The binder covers a patch of a BrnT family toxin from Actinomycetes where strands, loops and glutamate-rich helices meet. The binder is a nanobody, with variable loops CDR1, CDR2 and CDR3, and residues are numbered sequentially along each chain.

Target: MGSPADAEFLEIDERNELHITKHGITAAELEQVFENYPVWAPNRRGRTATYLMVGRTFGGRPVIAAVFYDEMRRVVRPISVRECTQAEINKWL

Starting nanobody: QVQLVESGGGLVQPGRSLRLSCAASGYSIRLSVMAWYRQAPGKQRELVASISFTGRAKYADSVKGRFTISRDNGKNTVYLQMNSLKPEDTAVYYCNVIFDDYWGQGTQVTVSS

This is the structural model for those sequences.
């Protein structure tokens, strides 16, 4: 069973861009988090194959995202994205 | 209708350079991860290079240092600059949109003495 840590690509397109950037995290910033060795965890409140991706941009901005992982394509697709709370920073970062 | 049209292939001697272009129409590449694949006769199609929507490039080990992928979103076009070509680079080269499985028709690159 594959892990989202094995993902090769972050899938952002016209269909999801507006929704995932509505809290002020840009698509470019989210790509930085994906490339910056984020922490992966199961999203226990989410559906099967959903995960949390928690990490920092290259500038240090703490981000938490709910993502769907397509194991066959090795692609993560963001569902929702925001800055971490202080509690989330303490817990994951 | 989505089209990807590759161009720039040809027959060249080892050590020479070629620049491939992939012009997209009916589809904006702005947010896409674009890729070049190649397939030599009797072999599986392999990823050569990819470029993220922010311009971050990744390369197969066999081409690293010799090939450069780039994008021009204003022209809706992706490029592959191929330097120091070797006979083992001989293949049909395909442009691809990773997330939506759009493929071009391919352009033949032949490197031979």
């Amino acid at each position: 069973m594959g892990s989202p840590a094995d993902a090769e690509f972050l899938e952002i397109d016209e269909r999801n861009e507006l929704h995932i950037t509505k809290h002020g995290i840009t698509a470019a910033e989210l790509e930085q988090v994906f490339e910056n060795y984020p922490v992966w965890a199961p999203n226990r409140r989410g559906r099967t194959a959903t995960y949390l991706m928690v990490g920092r941009t290259f500038g240090g901005r703490p981000v938490i995202a709910a993502v769907f992982y397509d194991e066959m394509r090795r692609v993560v697709r963001p569902i929702s994205v925001r800055e971490c709370t202080q509690a989330e920073i303490n817990k994951w970062l | 209708q989505v089209q990807l049209v590759e161009s720039g292939g040809g027959l060249v001697q080892p050590g020479r350079s070629l620049r491939l272009s992939c012009a997209a129409s009916g589809y904006s590449i702005r947010l896409s991860v674009m890729a070049w694949y190649r397939q030599a006769p009797g072999k599986q199609r392999e990823l050569v290079a990819s470029i993220s929507f922010t311009g971050r490039a990744k390369y197969a080990d066999s081409v690293k240092g010799r090939f450069t992928i780039s994008r021009d979103n204003g022209k809706n076009t992706v490029y592959l600059q191929m330097n120091s070509l070797k006979p083992e680079d001989t293949a049909v080269y395909y442009c691809n949109v990773i997330f939506d499985d759009y493929w071009g028709q391919g352009t033949q690159v032949t490197v031979s003495s």

Every structure and change in binding here comes from computation, not experiment. Each round compares a variant with the parent, the best design so far, and its substitutions are kept only if it ranks higher.

## Round 1

Q: The starting nanobody has no reliable pose, so its L31 (CDR1) and K58 (CDR2) have no known contacts. Compared with this parent, does the L31M, K58M version have improved predicted binding?

A: No, predicted binding declines. The variant is also unplaced, so contacts offer no explanation.

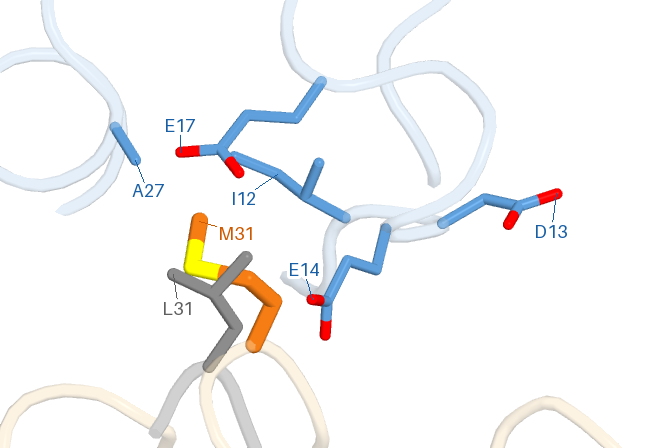
L31M near target I12, E14 and E17, with the old side chain gray, the new one orange and target residues blue. These views use one predicted model apiece and draw its polar contacts as dashes; the discussion ignores those that don't recur across predictions.

## Round 2

Q: The binder's T54 and R56, in CDR2, likewise have no known partners. Do T54G and R56Y make this a better predicted binder?

A: Yes, they do, and both enter the parent. A definite pose appears: the G54 backbone hydrogen-bonds to target E31, and Y56 rests against target E31, E35 and F58. Glycine may let the loop approach closely while tyrosine supplies a broad face, though their contributions cannot be separated.

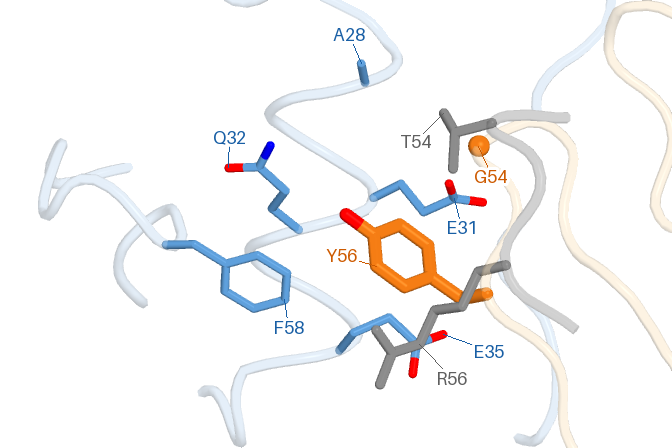
T54G and R56Y near target E31, E35 and F58.

## Round 3

Q: Binder G54 bonds to target E31, and F99 in CDR3 lies against target F9, L10, E11 and V75. Do G54T and F99P improve or worsen predicted binding?

A: They worsen it greatly, and the pose becomes uncertain. Threonine may crowd the backbone contact, while proline gives up an aromatic ring and constrains the loop.

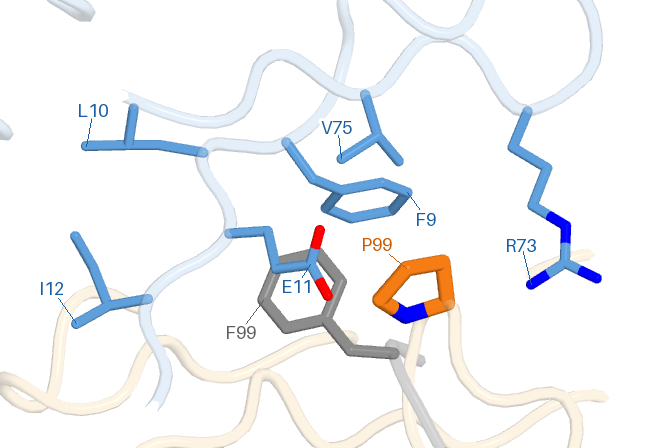
F99P near target F9, L10, E11 and V75.

## Round 4

Q: Binder Y56 covers target E31, E35 and F58, and F99 covers target F9 through E11 and V75. Would Y56R with F99P hurt the modelled grip?

A: Yes, it is predicted to weaken sharply, with no dependable placement. Arginine looks a natural partner for glutamates, but its charge apparently cannot compensate for losing both rings.

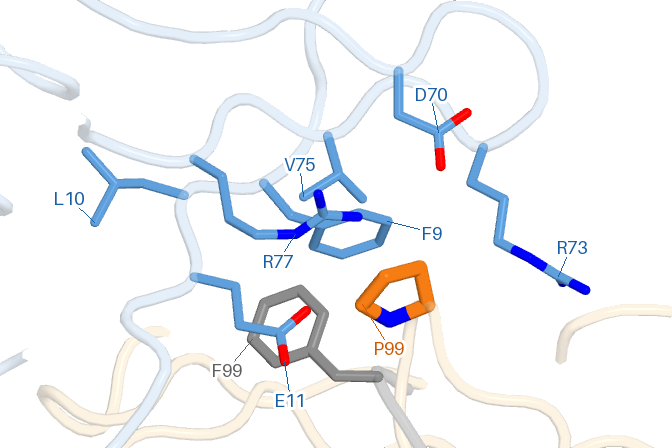
F99P near target F9, E11, R73 and V75.

## Round 5

Q: Binder G54 and Y56 both meet target E31, and Y56 also reaches target E35 and F58. Is the G54K, Y56T variant worth pursuing for predicted binding?

A: No, it is expected to bind far worse, and it finds no settled position. Lysine may need room that glycine's site lacks, and threonine is probably too short to replace the ring.

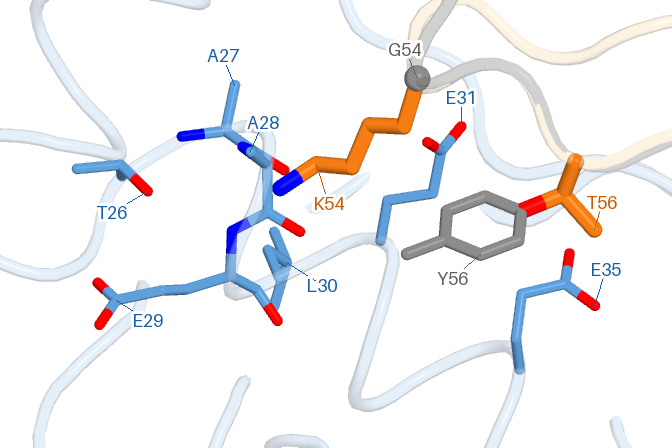
G54K and Y56T, laid onto the parent's pose, near target A28, E31 and E35.

## Round 6

Q: Binder R30 in CDR1 forms a salt bridge with target E17, and G54 bonds to target E31. Are R30K and G54T likely to reinforce the modelled interaction?

A: No, they likely undermine it severely, leaving the pose unresolved. Lysine keeps the charge but lacks arginine's forked hydrogen-bonding tip. G54T has now appeared in two poor variants, which casts suspicion on it without isolating it.

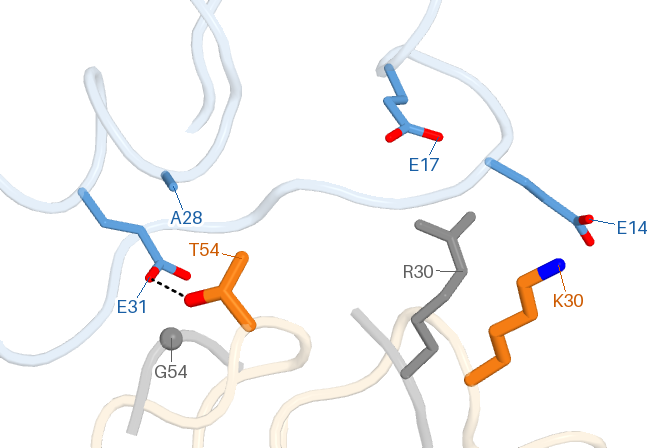
R30K and G54T near target E14, E17, A28 and E31.

## Round 7

Q: Binder V33 (CDR1) and I98 (CDR3) both touch target F9. Compared with the parent, does the V33I, I98Y version have improved predicted binding?

A: Yes, predicted binding improves greatly, and both substitutions are kept. Both positions still touch F9, while I33 adds target E11 and Y98 adds target V75. Binder S50 and S52 also reach F9, and L31 gains target I12.

There are losses too: binder F99 leaves F9, and K58 gives up a hydrogen bond to the target E8 backbone and a salt bridge with target E35. The larger side chains probably fill the space around F9 better, outweighing those costs.

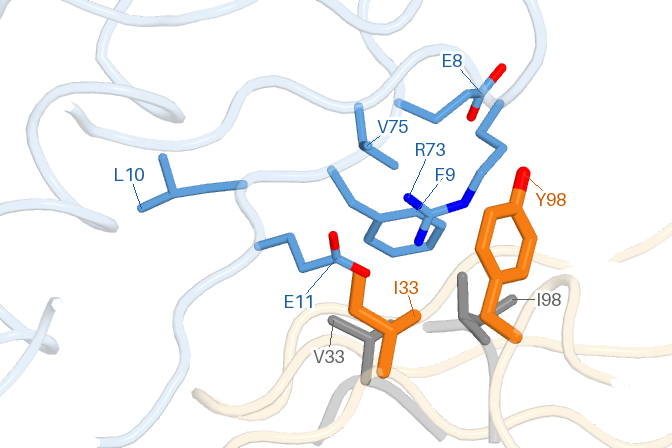
V33I and I98Y near target F9, E11 and V75.

## Round 8

Q: Binder R30 pairs with target E17, and F53 in CDR2 nestles among target L10, I12, A27 and E31. Do R30L and F53Y make this a better predicted binder?

A: No, a much worse one, with no trustworthy pose. Leucine cannot form the salt bridge, and tyrosine's hydroxyl may fit poorly in a mostly nonpolar site.

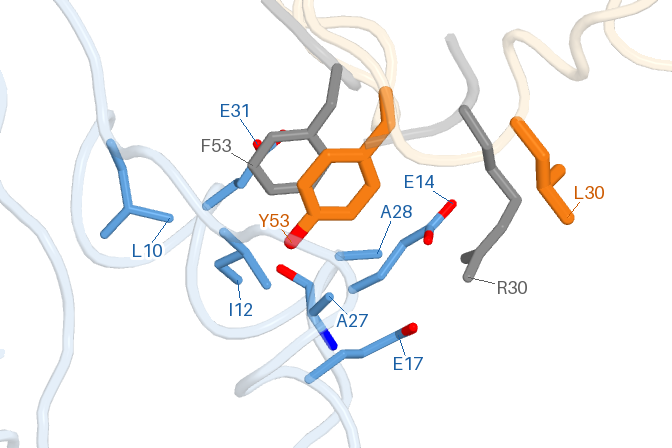
R30L and F53Y near target L10, I12, E17 and A27.

## Round 9

Q: Binder Y98 contacts target F9 and V75, while F99 now leans on target R73. Do Y98F and F99I improve or worsen predicted binding?

A: They worsen it. F98 keeps V75 but loses F9. I99 touches target E11 as well as R73, and binder R30 gains a salt bridge with target E14. The packing lost at F9 may matter more than these additions.

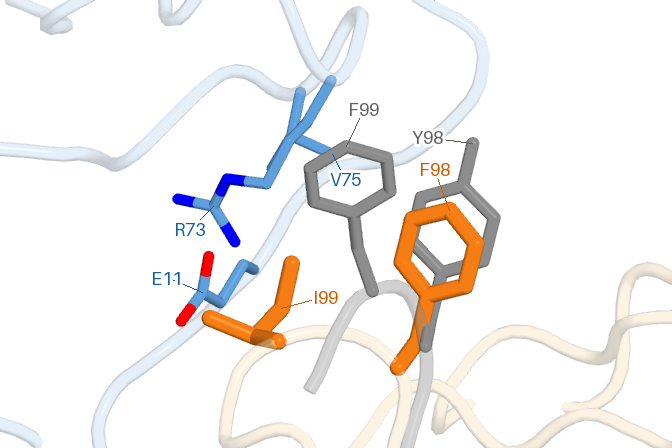
Y98F and F99I near target E11, R73 and V75, with the parent laid onto the new pose.

## Round 10

Q: Binder K58 lies against target E8 and F9, forming a salt bridge with E8, and Y98 spans target F9 and V75. Would K58Y with Y98Q hurt the modelled grip?

A: Yes, predicted binding falls steeply, and the binder cannot be placed reliably. Losing a charge pair and the ring at 98 plausibly disrupts the cluster around F9.

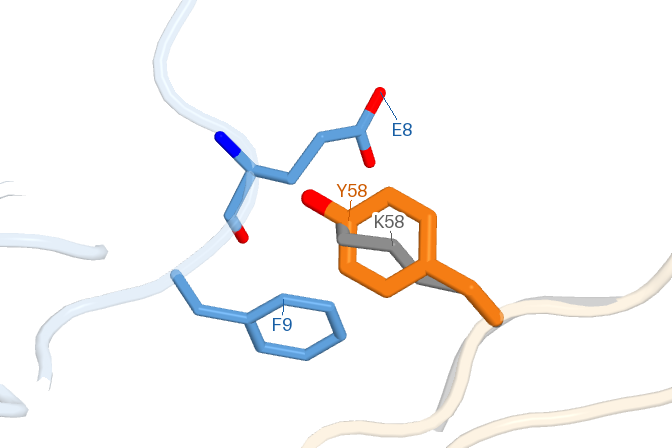
K58Y, laid onto the parent's pose, near target E8 and F9.

## Round 11

Q: Binder Y56 rests on target E31 and E35, and Y98 on target F9 and V75. Is the Y56I, Y98F variant worth pursuing for predicted binding?

A: No, it is expected to bind far worse, and its position is unclear. Y98F left a pose intact in round 9, so Y56I is the likelier culprit. A branched, nonpolar side chain may suit the glutamates less well than a flat ring with a polar tip.

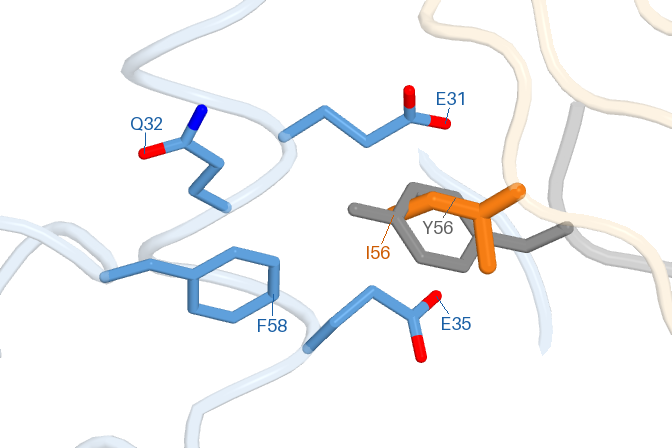
Y56I near target E31, E35 and F58.

## Round 12

Q: Binder I33 touches target F9 and E11, and Y56 touches target E31 and E35. Are I33T and Y56R likely to reinforce the modelled interaction?

A: No, they likely undermine it badly, and no clear pose remains. Threonine offers F9 less nonpolar surface, and arginine at 56 again brings no rescue despite the nearby acids.

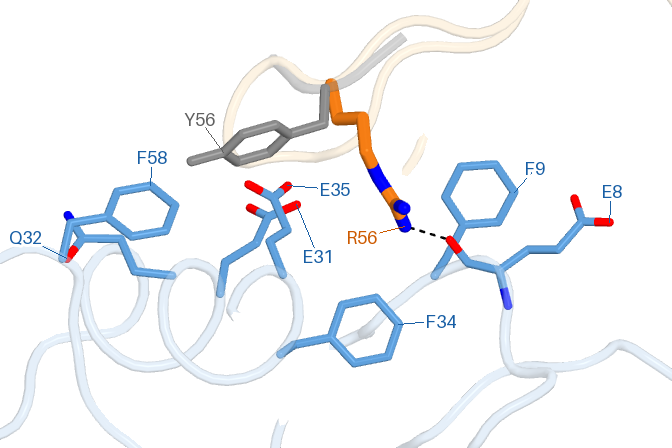
Y56R near target E31, E35 and F58.

## Round 13

Q: In CDR3, binder F99 contacts target R73, while D100 has no lasting partner. Compared with the parent, does the F99W, D100G version have improved predicted binding?

A: Yes, predicted binding improves, and both substitutions carry forward. W99 reaches target M72 as well as R73, probably thanks to its larger ring. G100 makes no lasting contact either, but could help by freeing the loop or removing negative charge near an acidic target.

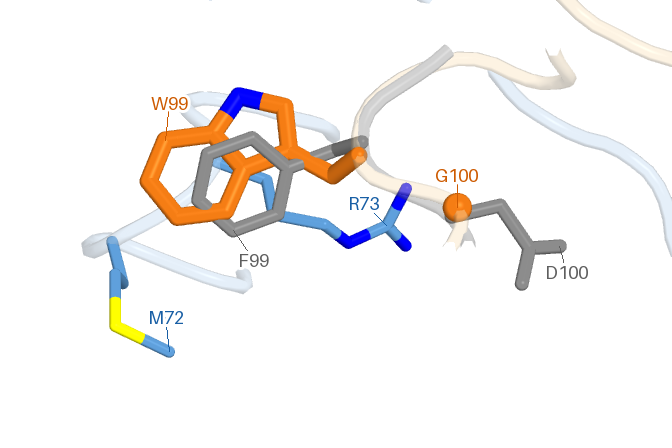
F99W and D100G near target M72 and R73.

## Round 14

Q: Binder L31 lies against target I12, E14 and E17, and F53 against target L10, I12, A27 and E31. Do L31D and F53R make this a better predicted binder?

A: No, a far worse one, whose placement is uncertain. Aspartate probably repels the glutamates, while arginine brings charge into a largely nonpolar site.

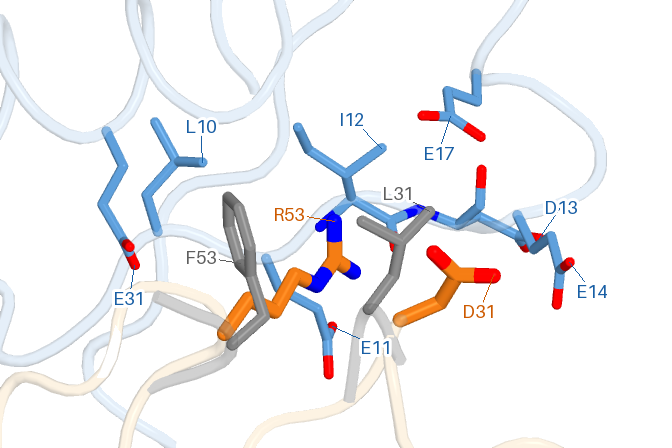
L31D and F53R, laid onto the parent's pose, near target L10, I12, E14 and E17.

## Round 15

Q: Binder Y98 contacts target F9 and V75, and in this parent also hydrogen-bonds to the target R73 backbone. W99 covers target M72 and R73. Do Y98F and W99F improve or worsen predicted binding?

A: They worsen it. F98 retains only F9, and F99 only R73. Both are trimmed versions of the parent's side chains, suggesting that the hydroxyl, the larger ring or both are useful.

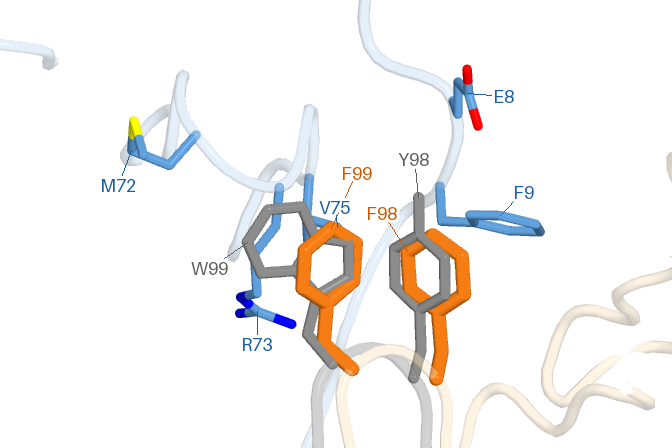
Y98F and W99F near target F9, M72, R73 and V75.

## Round 16

Q: Binder S28 in CDR1 only grazes target E14, while F53 sits among target L10, I12, A27 and E31. Would S28N with F53K hurt the modelled grip?

A: Yes, it is predicted to weaken greatly, with no convincing pose. Since S28 makes so little contact, suspicion falls on lysine, which like tyrosine and arginine adds polarity at 53.

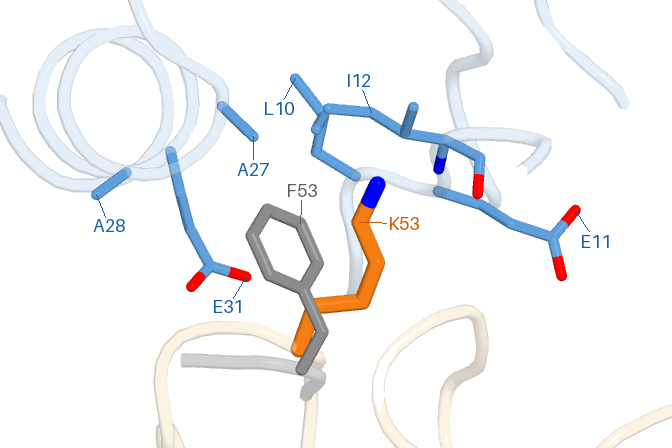
F53K, laid onto the parent's pose, near target L10, I12, A27 and E31.

## Round 17

Q: Binder I33 now meets target F9, E11 and V75, and Y56 meets target E31 and E35. Is the I33L, Y56P variant worth pursuing for predicted binding?

A: No, it is expected to bind far worse, and the pose dissolves. Proline removes the aromatic face and may distort CDR2. Leucine's different branching could also matter, but this pair cannot show that.

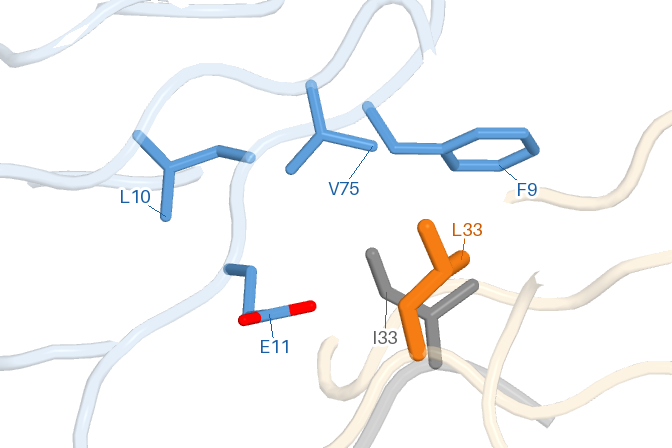
I33L near target F9, E11 and V75.

## Round 18

Q: Binder L31 touches target I12, E14 and E17, and Y98 contacts target F9, V75 and the R73 backbone. Are L31F and Y98H likely to reinforce the modelled interaction?

A: No, they likely undermine it severely, although a pose survives. F31 keeps leucine's partners and adds target A27. H98 hydrogen-bonds with R73 but leaves F9 and V75, and binder W99 loses target M72. Hydrogen bonds apparently do not replace that nonpolar packing.

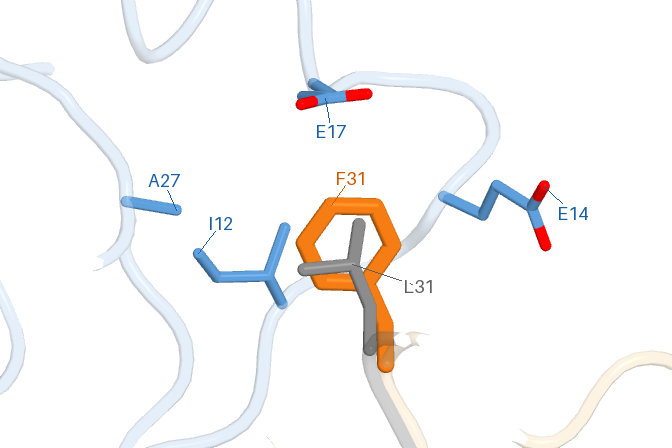
L31F near target I12, E14, E17 and A27.

## What the predictions favor

The best design comes from round 13 and carries V33I, T54G, R56Y, I98Y, F99W and D100G. It has a confidently modelled interface and is predicted to bind far better than the start.

Final nanobody: QVQLVESGGGLVQPGRSLRLSCAASGYSIRLSIMAWYRQAPGKQRELVASISFGGYAKYADSVKGRFTISRDNGKNTVYLQMNSLKPEDTAVYYCNVYWGDYWGQGTQVTVSS

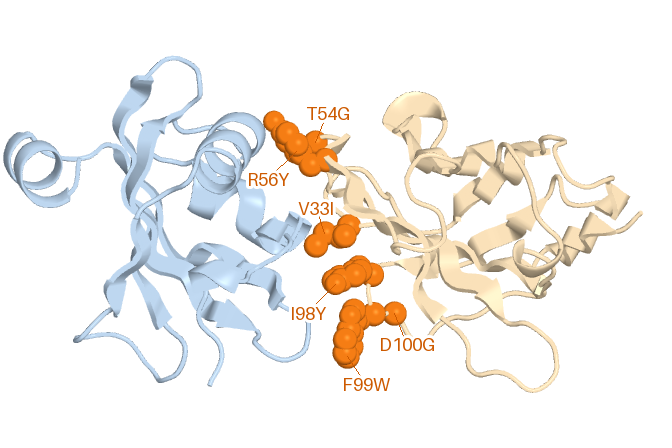
The final complex, with the target pale blue, the binder pale orange and side chains that differ from the start as orange spheres.

The predictions favor enclosing target F9, here with binder I33, S50, S52, K58 and Y98. Isoleucine at 33 and tyrosine at 98 also cover target V75, and the tyrosine bonds to the target R73 backbone. A large aromatic at binder 99 extends the interface across target M72 and R73.

Around target I12, they favor nonpolar side chains: leucine at binder 31 and phenylalanine at 53. The target's glutamates call for different partners. E14 and E17 form salt bridges with binder R30, E31 takes hydrogen bonds from binder S52 and the G54 backbone, and E31 and E35 support the ring of binder Y56.

The models argue against polar groups at binder 53, negative charge at 31, added bulk at 54, proline at 56 or 99, and replacing either tyrosine. Positive charge is no general answer to this acidic surface, since variants introducing it at 53, 54 or 56 all have much poorer predicted binding. Because every round changes two residues, these preferences for individual positions remain inferences.